The target is a bacterial protein of the SRPBCC family. Its site comprises the exposed edge of a β-sheet and the helical surface alongside it.

Target sequence: MITVALSTTIGAPLARVWRAFDDPAERVAWDDRILGEVLLTPSRAPSRAPSRAPSRPASRLRDREGSPELIRGDAAPRQRREPIRKTSWRFRLGGVPLVMLDETIEADGGGRLVSRLSIGSMQFDQTVTLCRENDESGPRTRVGMKVVARNSIAVIGEVVSRLDVQKIVIEYVDTTLRQIQKYCESEA

Starting 64-residue minibinder: MKEKKEYERVLKPYKKDGFTVITYKGGSKLYLYRSDKRDMLVYQGDDDDFDIEEFFELFRAVVR

A model of the two together, with the target as the first chain:
């Protein structure tokens, strides 16, 4: 198991840094490792309580507490297993084009973003934490980024089994923070 | 209540390739690097329950 954590300060307001991390459209603008989008099955919106209720909505409230309940029996304590968003890209890592799947597990607009990443066959748990830092020189945001690589990675073909996973994760995190910092600070 | 992670050092911290290296009992290692732009921590070991805030505190205690 390898854990890489990196901290830097970005000279931009928290809300701007947050959008740069959270919005896939913005990620395309600053991450030059993204070669294109890969279409995936849309993330299922649990809001769909799809009409288990008859569509006669006019009585929405009458079902008061008597709601026929739905699925009982899974109080998922580690409920974070279902992503709230999935995004897929063609992603260049170490000069090799791979598929990156980014599954957002938590997105707290107050400064916490938790994701599960697959880049090729490598799987990572990622946590980004933002904290506002007041300074006389202007708004600044401290960014903490932690990436944990837990598993052996099966890639397309066996050649990659000899890659230095630690070096790959360090480069991934460092490049991510460097590019997003340049983006947020450039006012472009 | 979570107590601070207890790291029993085997050797004094030392420098290698720009990193400050801390070796703990059991063979796990912590590599610390600070530049004017970034603070980086790399952990090699079986423990992964530290959080980012504890990371910052440890980093400030060891590296300036």
């Amino acid at each position: 198991m390898i854990t890489v954590a990196l901290s830097t300060t970005i000279g931009a307001p928290l809300a701007r840094v947050w959008r740069a991390f959270d919005d896939p459209a913005e990620r395309v603008a600053w991450d030059d490792r993204i070669l294109g989008e890969v279409l995936l099955t849309p993330s299922r919106a649990p809001s769909r309580a799809p009409s288990r209720a008859p569509s006669r909505p006019a009585s929405r409230l009458r079902d008061r507490e008597g709601s026929p309940e739905l699925i009982r029996g899974d109080a998922a304590p580690r409920q974070r297993r279902e992503p709230i968003r999935k995004t897929s890209w063609r992603f260049r890592l170490g000069g090799v084009p791979l598929v990156m799947l980014d599954e957002t597990i938590e997105a707290d607009g107050g400064g916490r973003l938790v994701s599960r990443l697959s880049i090729g066959s490598m799987q990572f748990d990622q946590t980004v934490t933002l904290c506002r830092e007041n300074d006389e020189s202007g708004p600044r945001t401290r960014v903490g980024m932690k990436v944990v690589a837990r598993n052996s990675i099966a890639v397309i073909g066996e050649v990659v089994s000899r890659l230095d996973v630690q070096k790959i994760v360090i480069e991934y995190v460092d490049t991510t923070l460097r590019q997003i910092q340049k983006y947020c600070e450039s006012e472009a | 209540m979570k107590e601070k992670k207890e790291y029993e050092r085997v050797l004094k911290p030392y420098k290698k390739d720009g990193f400050t290296v801390i070796t703990y009992k059991g063979g796990s290692k912590l590599y610390l690097y600070r530049s004017d732009k970034r603070d980086m921590l790399v952990y090699q070991g079986d423990d992964d329950d530290f959080d980012i805030e504890e990371f910052f505190e440890l980093f400030r205690a060891v590296v300036r």

Nothing here is measured: every structure and outcome is a computed prediction. All mutations are in the binder, and each design is compared with the parent sequence, the best one so far.

## Design 1

Problem: Loop residue Asp51 has no steady contact with the target. What does Asp51Thr do?

Solution: The modelled interface improves, and this becomes the parent sequence. Thr51 makes no steady contact either, so the effect is probably indirect. Binder Asp47 takes over from Asp48 in a salt bridge with target Arg150.

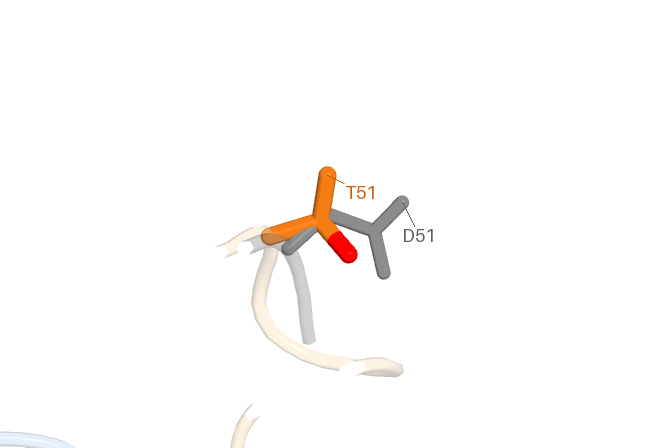
Asp51Thr, with the old side chain gray and the new one orange; target residues, blue in these close-ups, are too distant to appear. In every panel, a dashed line is a polar contact in that particular model; only those that persist from model to model count as bonds in the text.

## Design 2

Problem: Met40 packs on target Leu6. Tyr43, on the same strand, touches target Met1 and Thr3 and pairs backbones with Thr3. Loop residue Phe50's backbone hydrogen-bonds to target Lys146. How do Met40Leu, Tyr43Leu and Phe50Glu fare together?

Solution: The design ranks far worse, with no reliable binding mode. Losing two aromatic rings may matter, but the mutations cannot be judged separately.

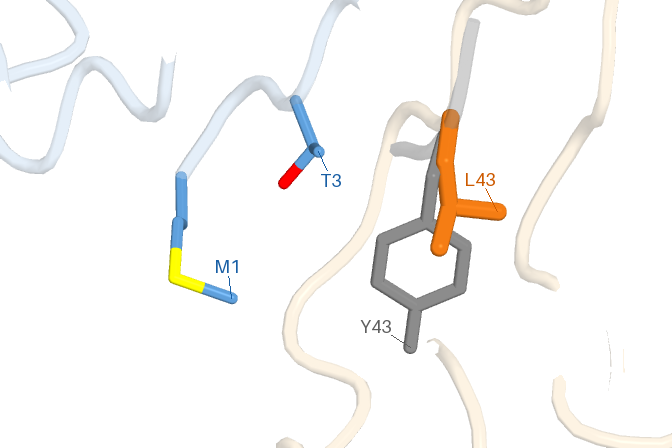
Tyr43Leu beside target Met1 and Thr3.

## Design 3

Problem: Helix residue Ile52 rests on target Thr127, Gly144, Met145 and Lys146. What follows from Ile52Asp, combined with Tyr43His and Phe50His at the positions just described?

Solution: The modelled interface deteriorates sharply, leaving the binder's placement uncertain. Burying a charge at position 52 could be costly, though either histidine may contribute.

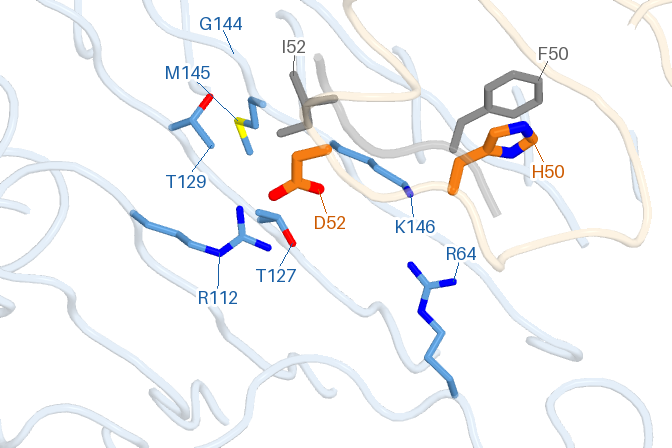
Ile52Asp and Phe50His overlaid on the earlier pose, near target Thr127, Gly144, Met145 and Lys146.

## Design 4

Problem: Lys4, in a loop, makes no lasting target contact. Does Lys4Arg matter?

Solution: It ranks lower. Arg4 also stays off the target, while binder Asp47 loses its salt bridge and Leu41 and Tyr43 lose some packing. Why a charge-preserving swap does this is unclear.

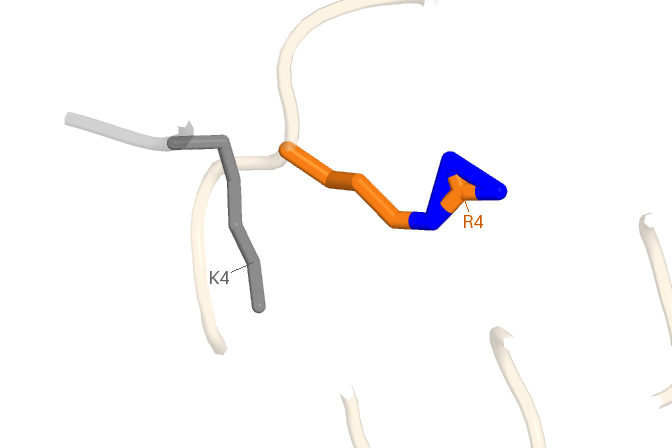
Lys4Arg, with the old binder overlaid on the new pose and no target residue nearby.

## Design 5

Problem: Loop residue Gly45 pairs backbones with target Met1. Asp48 touches that methionine, hydrogen-bonds to target Thr3 and forms a salt bridge with target Lys146, which Phe50's backbone also binds. What about Gly45Lys, Asp48Met and Phe50Leu?

Solution: The design ranks much lower and yields no trustworthy pose. The loop may need glycine's flexibility or aspartate's charge, but neither is isolated here.

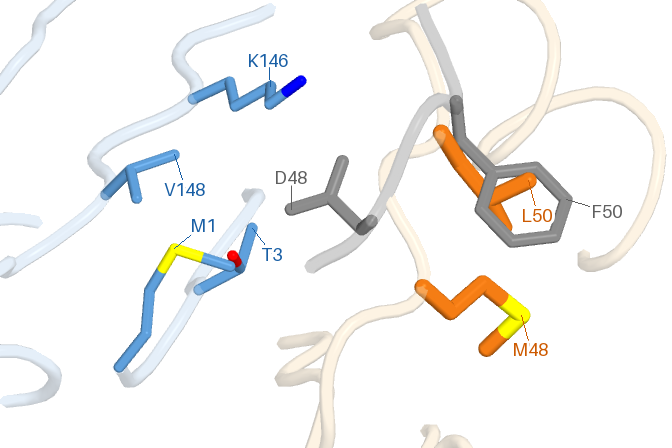
Asp48Met and Phe50Leu near target Met1, Thr3, Lys146 and Val148.

## Design 6

Problem: In the same loop, Asp47 forms a salt bridge with target Arg150. How does Asp47Asn compare?

Solution: It ranks worse. Asn47 only grazes target Met1. Removing the charge is the likely cost, even though binder Asp48 picks up the bridge to Arg150.

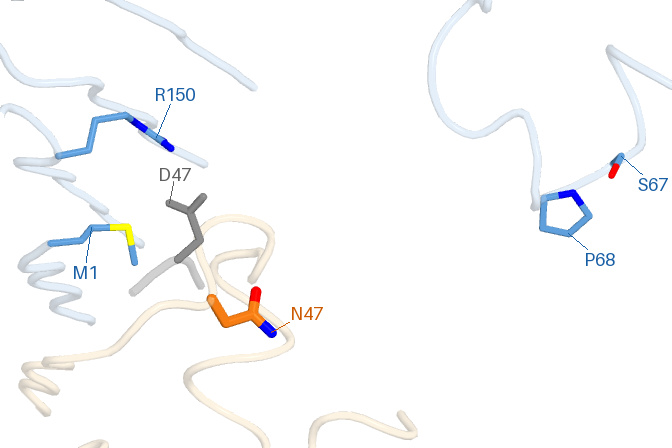
Asp47Asn with target Met1, Ser67, Pro68 and Arg150.

## Design 7

Problem: Asp48 engages target Met1, Thr3 and Lys146. What happens with Asp48Ser?

Solution: The modelled interface deteriorates. Ser48 merely brushes target Met1, and binder Gly45 loses its backbone bond to that residue. Short, neutral serine probably cannot anchor the loop, and new contacts from binder Arg38 do not compensate.

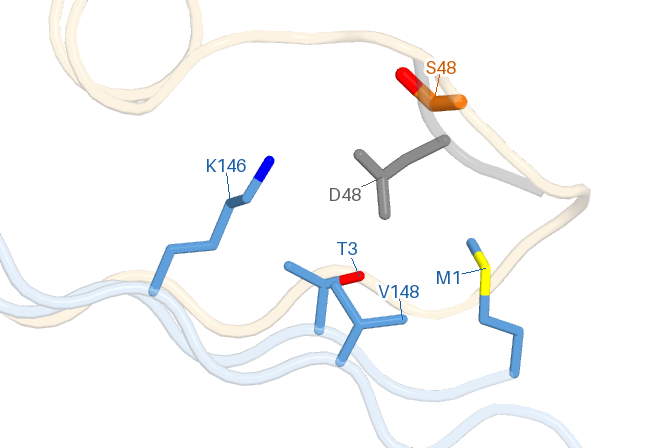
Asp48Ser near target Met1, Thr3, Lys146 and Val148.

## Design 8

Problem: Strand residue Val42 packs on target Val4, Gln166 and Ile170, and helix residue Phe55 on target Thr3 and Lys146. Thr23, on another strand, has no steady contact. Where do Thr23Ile, Val42Ser and Phe55Leu lead?

Solution: To a design that ranks far lower and cannot be placed with confidence. Reduced hydrophobic packing at 42 and 55 is a plausible cause, although Thr23Ile could share responsibility.

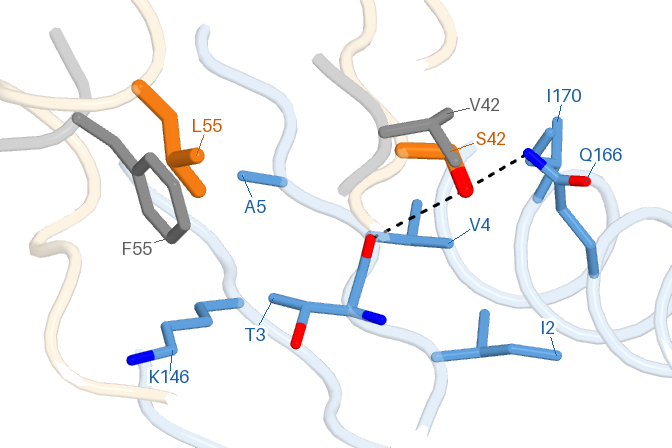
Val42Ser and Phe55Leu among target Thr3, Val4, Lys146, Gln166 and Ile170.

## Design 9

Problem: Loop residue Lys37 hydrogen-bonds through its backbone to target Thr8. Glu3, in a loop, and Leu11, in the first helix, lack steady contacts. What do Glu3Met, Leu11Phe and Lys37Asn do?

Solution: The modelled interface improves greatly, and all three enter the parent sequence. Asn37 keeps the backbone bond, adds hydrogen bonds to target Thr8 and the Thr9 backbone, and packs on Thr9. Binder Phe19 reaches target Ile170, while Asp47's salt bridge disappears. A short amide seems suited to this polar spot, but Met3 and Phe11 may help without touching the target.

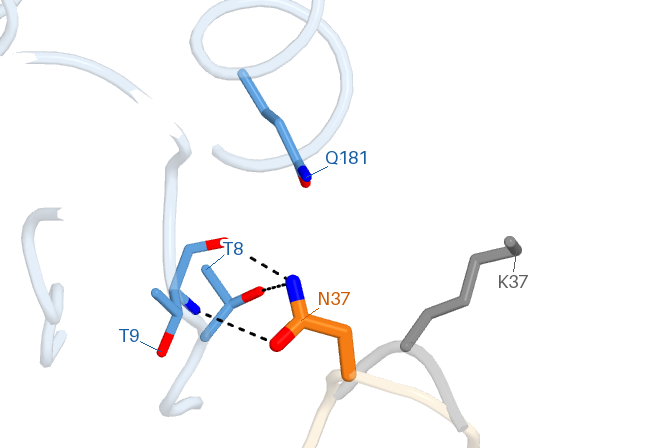
Lys37Asn beside target Thr8, Thr9 and Gln181.

## Design 10

Problem: Strand residue Leu41 pairs backbones with target Ala5. What is the effect of Leu41Ile?

Solution: The design ranks higher and becomes the parent sequence. Ile41 keeps the same bond as the pose shifts. Its β-branched side chain may stabilize the strand.

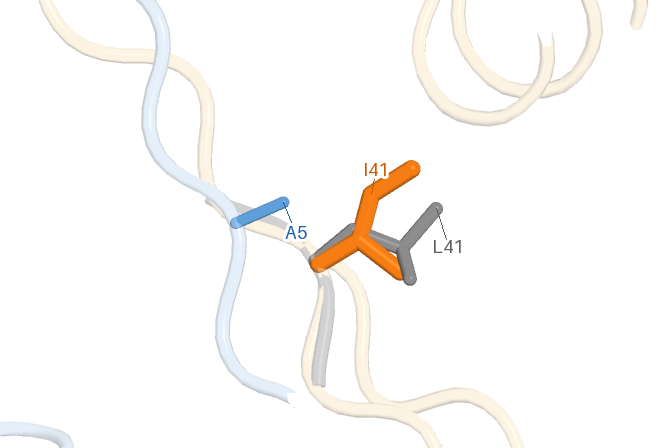
Leu41Ile opposite target Ala5.

## Design 11

Problem: Lys16, on the first strand, has no steady target contact. How does Lys16Tyr fare?

Solution: It ranks worse. Tyr16 gains no contact, but the binder shifts, and its Phe19 and Asp48 lose packing. The contacts do not reveal why it moves.

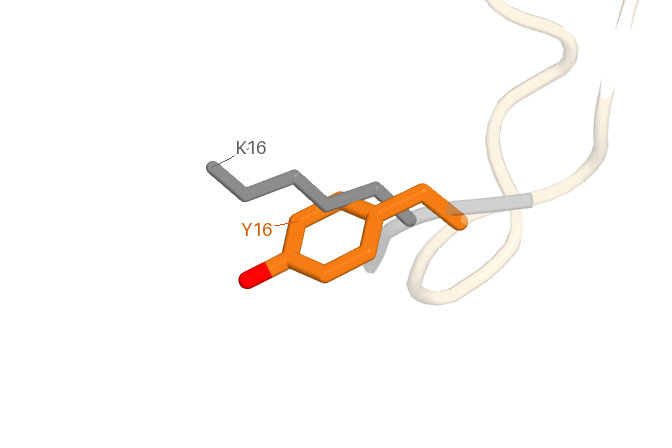
Lys16Tyr, with the old binder superposed on the new pose and no target residue close enough to draw.

## Design 12

Problem: Met40 now packs on target Val4, Leu6 and Ile170. What does Met40Ala change?

Solution: The modelled interface deteriorates badly. Ala40 reaches only Leu6, the pose moves, and binder Arg38 and Gln44 lose hydrogen bonds to the target. Alanine is probably too small to fill this hydrophobic groove.

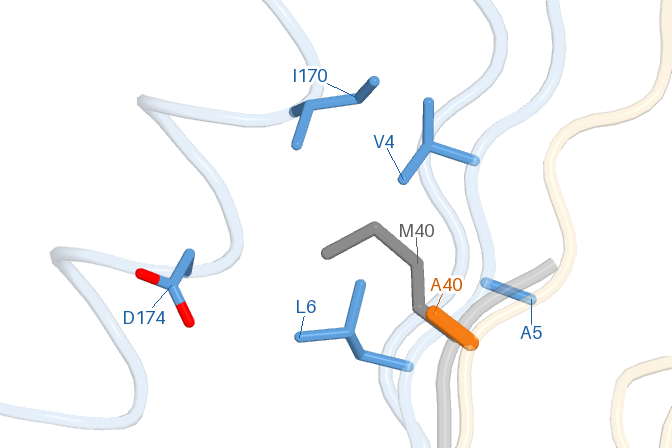
Met40Ala with target Val4, Leu6, Ile170 and Asp174.

## Design 13

Problem: Tyr7 and Val10, in the first helix, and Tyr14, on the first strand, make no steady target contacts. What comes of Tyr7Ala, Val10Ile and Tyr14Leu?

Solution: The design ranks far worse. The pose shifts, and binder Phe19 leaves target Ile170, which Ile10 only skims. The tyrosines may support the binder's own fold, though no mutation is tested alone.

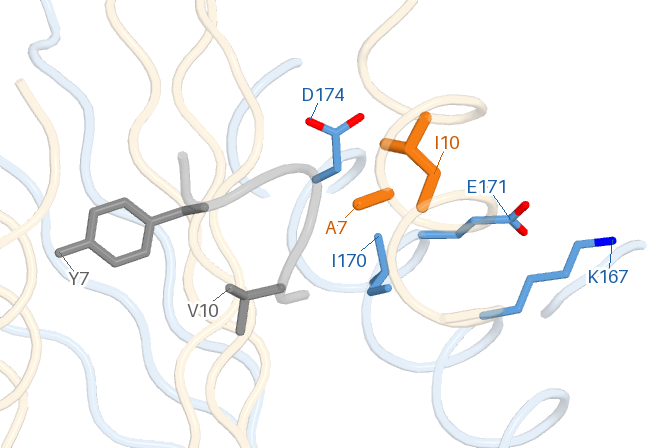
Val10Ile and Tyr7Ala near target Lys167, Ile170, Glu171 and Asp174, with the old binder overlaid on the new pose.

## Design 14

Problem: Asp48 now packs on target Met1 and Arg150, forming a salt bridge with the latter. What does Asp48Pro do?

Solution: It ranks much lower. Pro48 scarcely meets target Thr3, and the binder shifts. Like serine, proline removes the charge, and its rigid ring may also distort the loop.

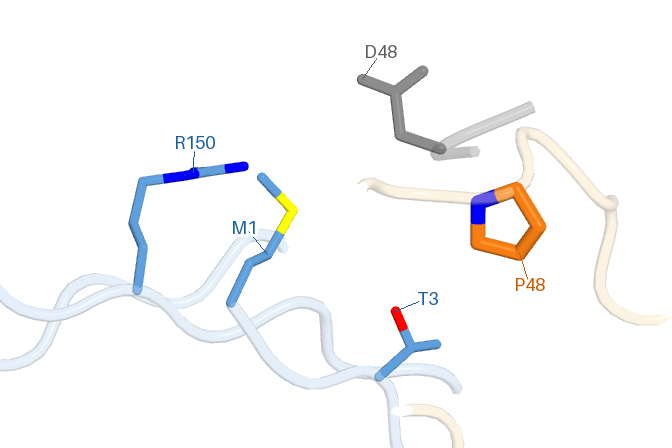
Asp48Pro beside target Met1, Thr3 and Arg150.

## Design 15

Problem: Strand residue Arg38 packs on target Leu6 and binds target Asp174 through a salt bridge and a hydrogen bond to its backbone. How does Arg38Ile compare?

Solution: The modelled interface deteriorates. Ile38 retains only the Leu6 contact, and the pose shifts. Arginine probably fits because it offers both a hydrocarbon stem and a charged tip.

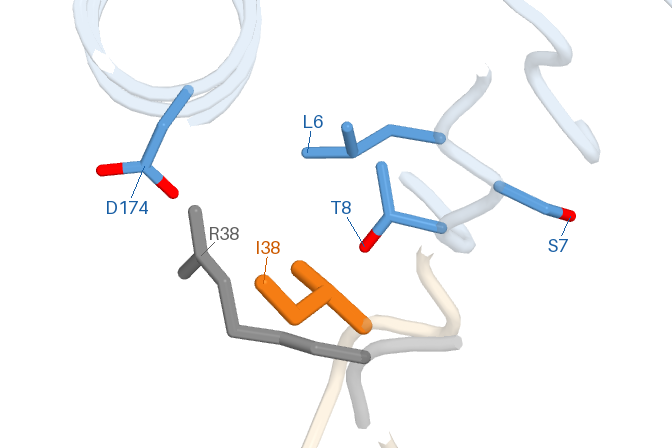
Arg38Ile near target Leu6, Thr8 and Asp174, with the old binder superposed on the new pose.

## What the target wants

Design 10 is the best overall, carrying Glu3Met, Leu11Phe, Lys37Asn, Leu41Ile and Asp51Thr. It ranks far higher than the start, with a confidently predicted interface.

Final sequence: MKMKKEYERVFKPYKKDGFTVITYKGGSKLYLYRSDNRDMIVYQGDDDDFTIEEFFELFRAVVR

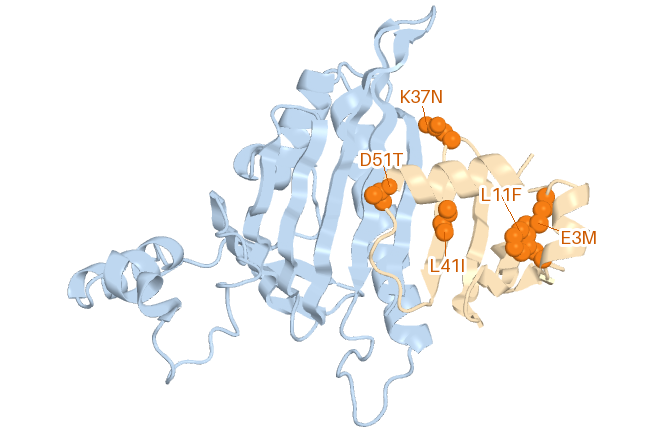
The final complex, with the target pale blue, the binder pale orange and mutated side chains as orange spheres.

The predictions favor a binder strand that extends the target's sheet, with positions 39, 41 and 43 pairing with target Ser7, Ala5 and Thr3, and isoleucine preferred over leucine at 41. Hydrophobic Met40 and Val42 fill the groove by target Val4 and Ile170, while Ile52, Phe55 and Phe56 cover the sheet's other face. Of these packing residues, only Met40 is tested alone.

At the ends, the predictions favor Arg38 against target Asp174, Asp48 near target Lys146 and Arg150, and probably Asn37 beside target Thr8 and Thr9. They argue against shrinking Met40, removing the charge at 38, 47 or 48, or assuming that positions away from the interface are free to change.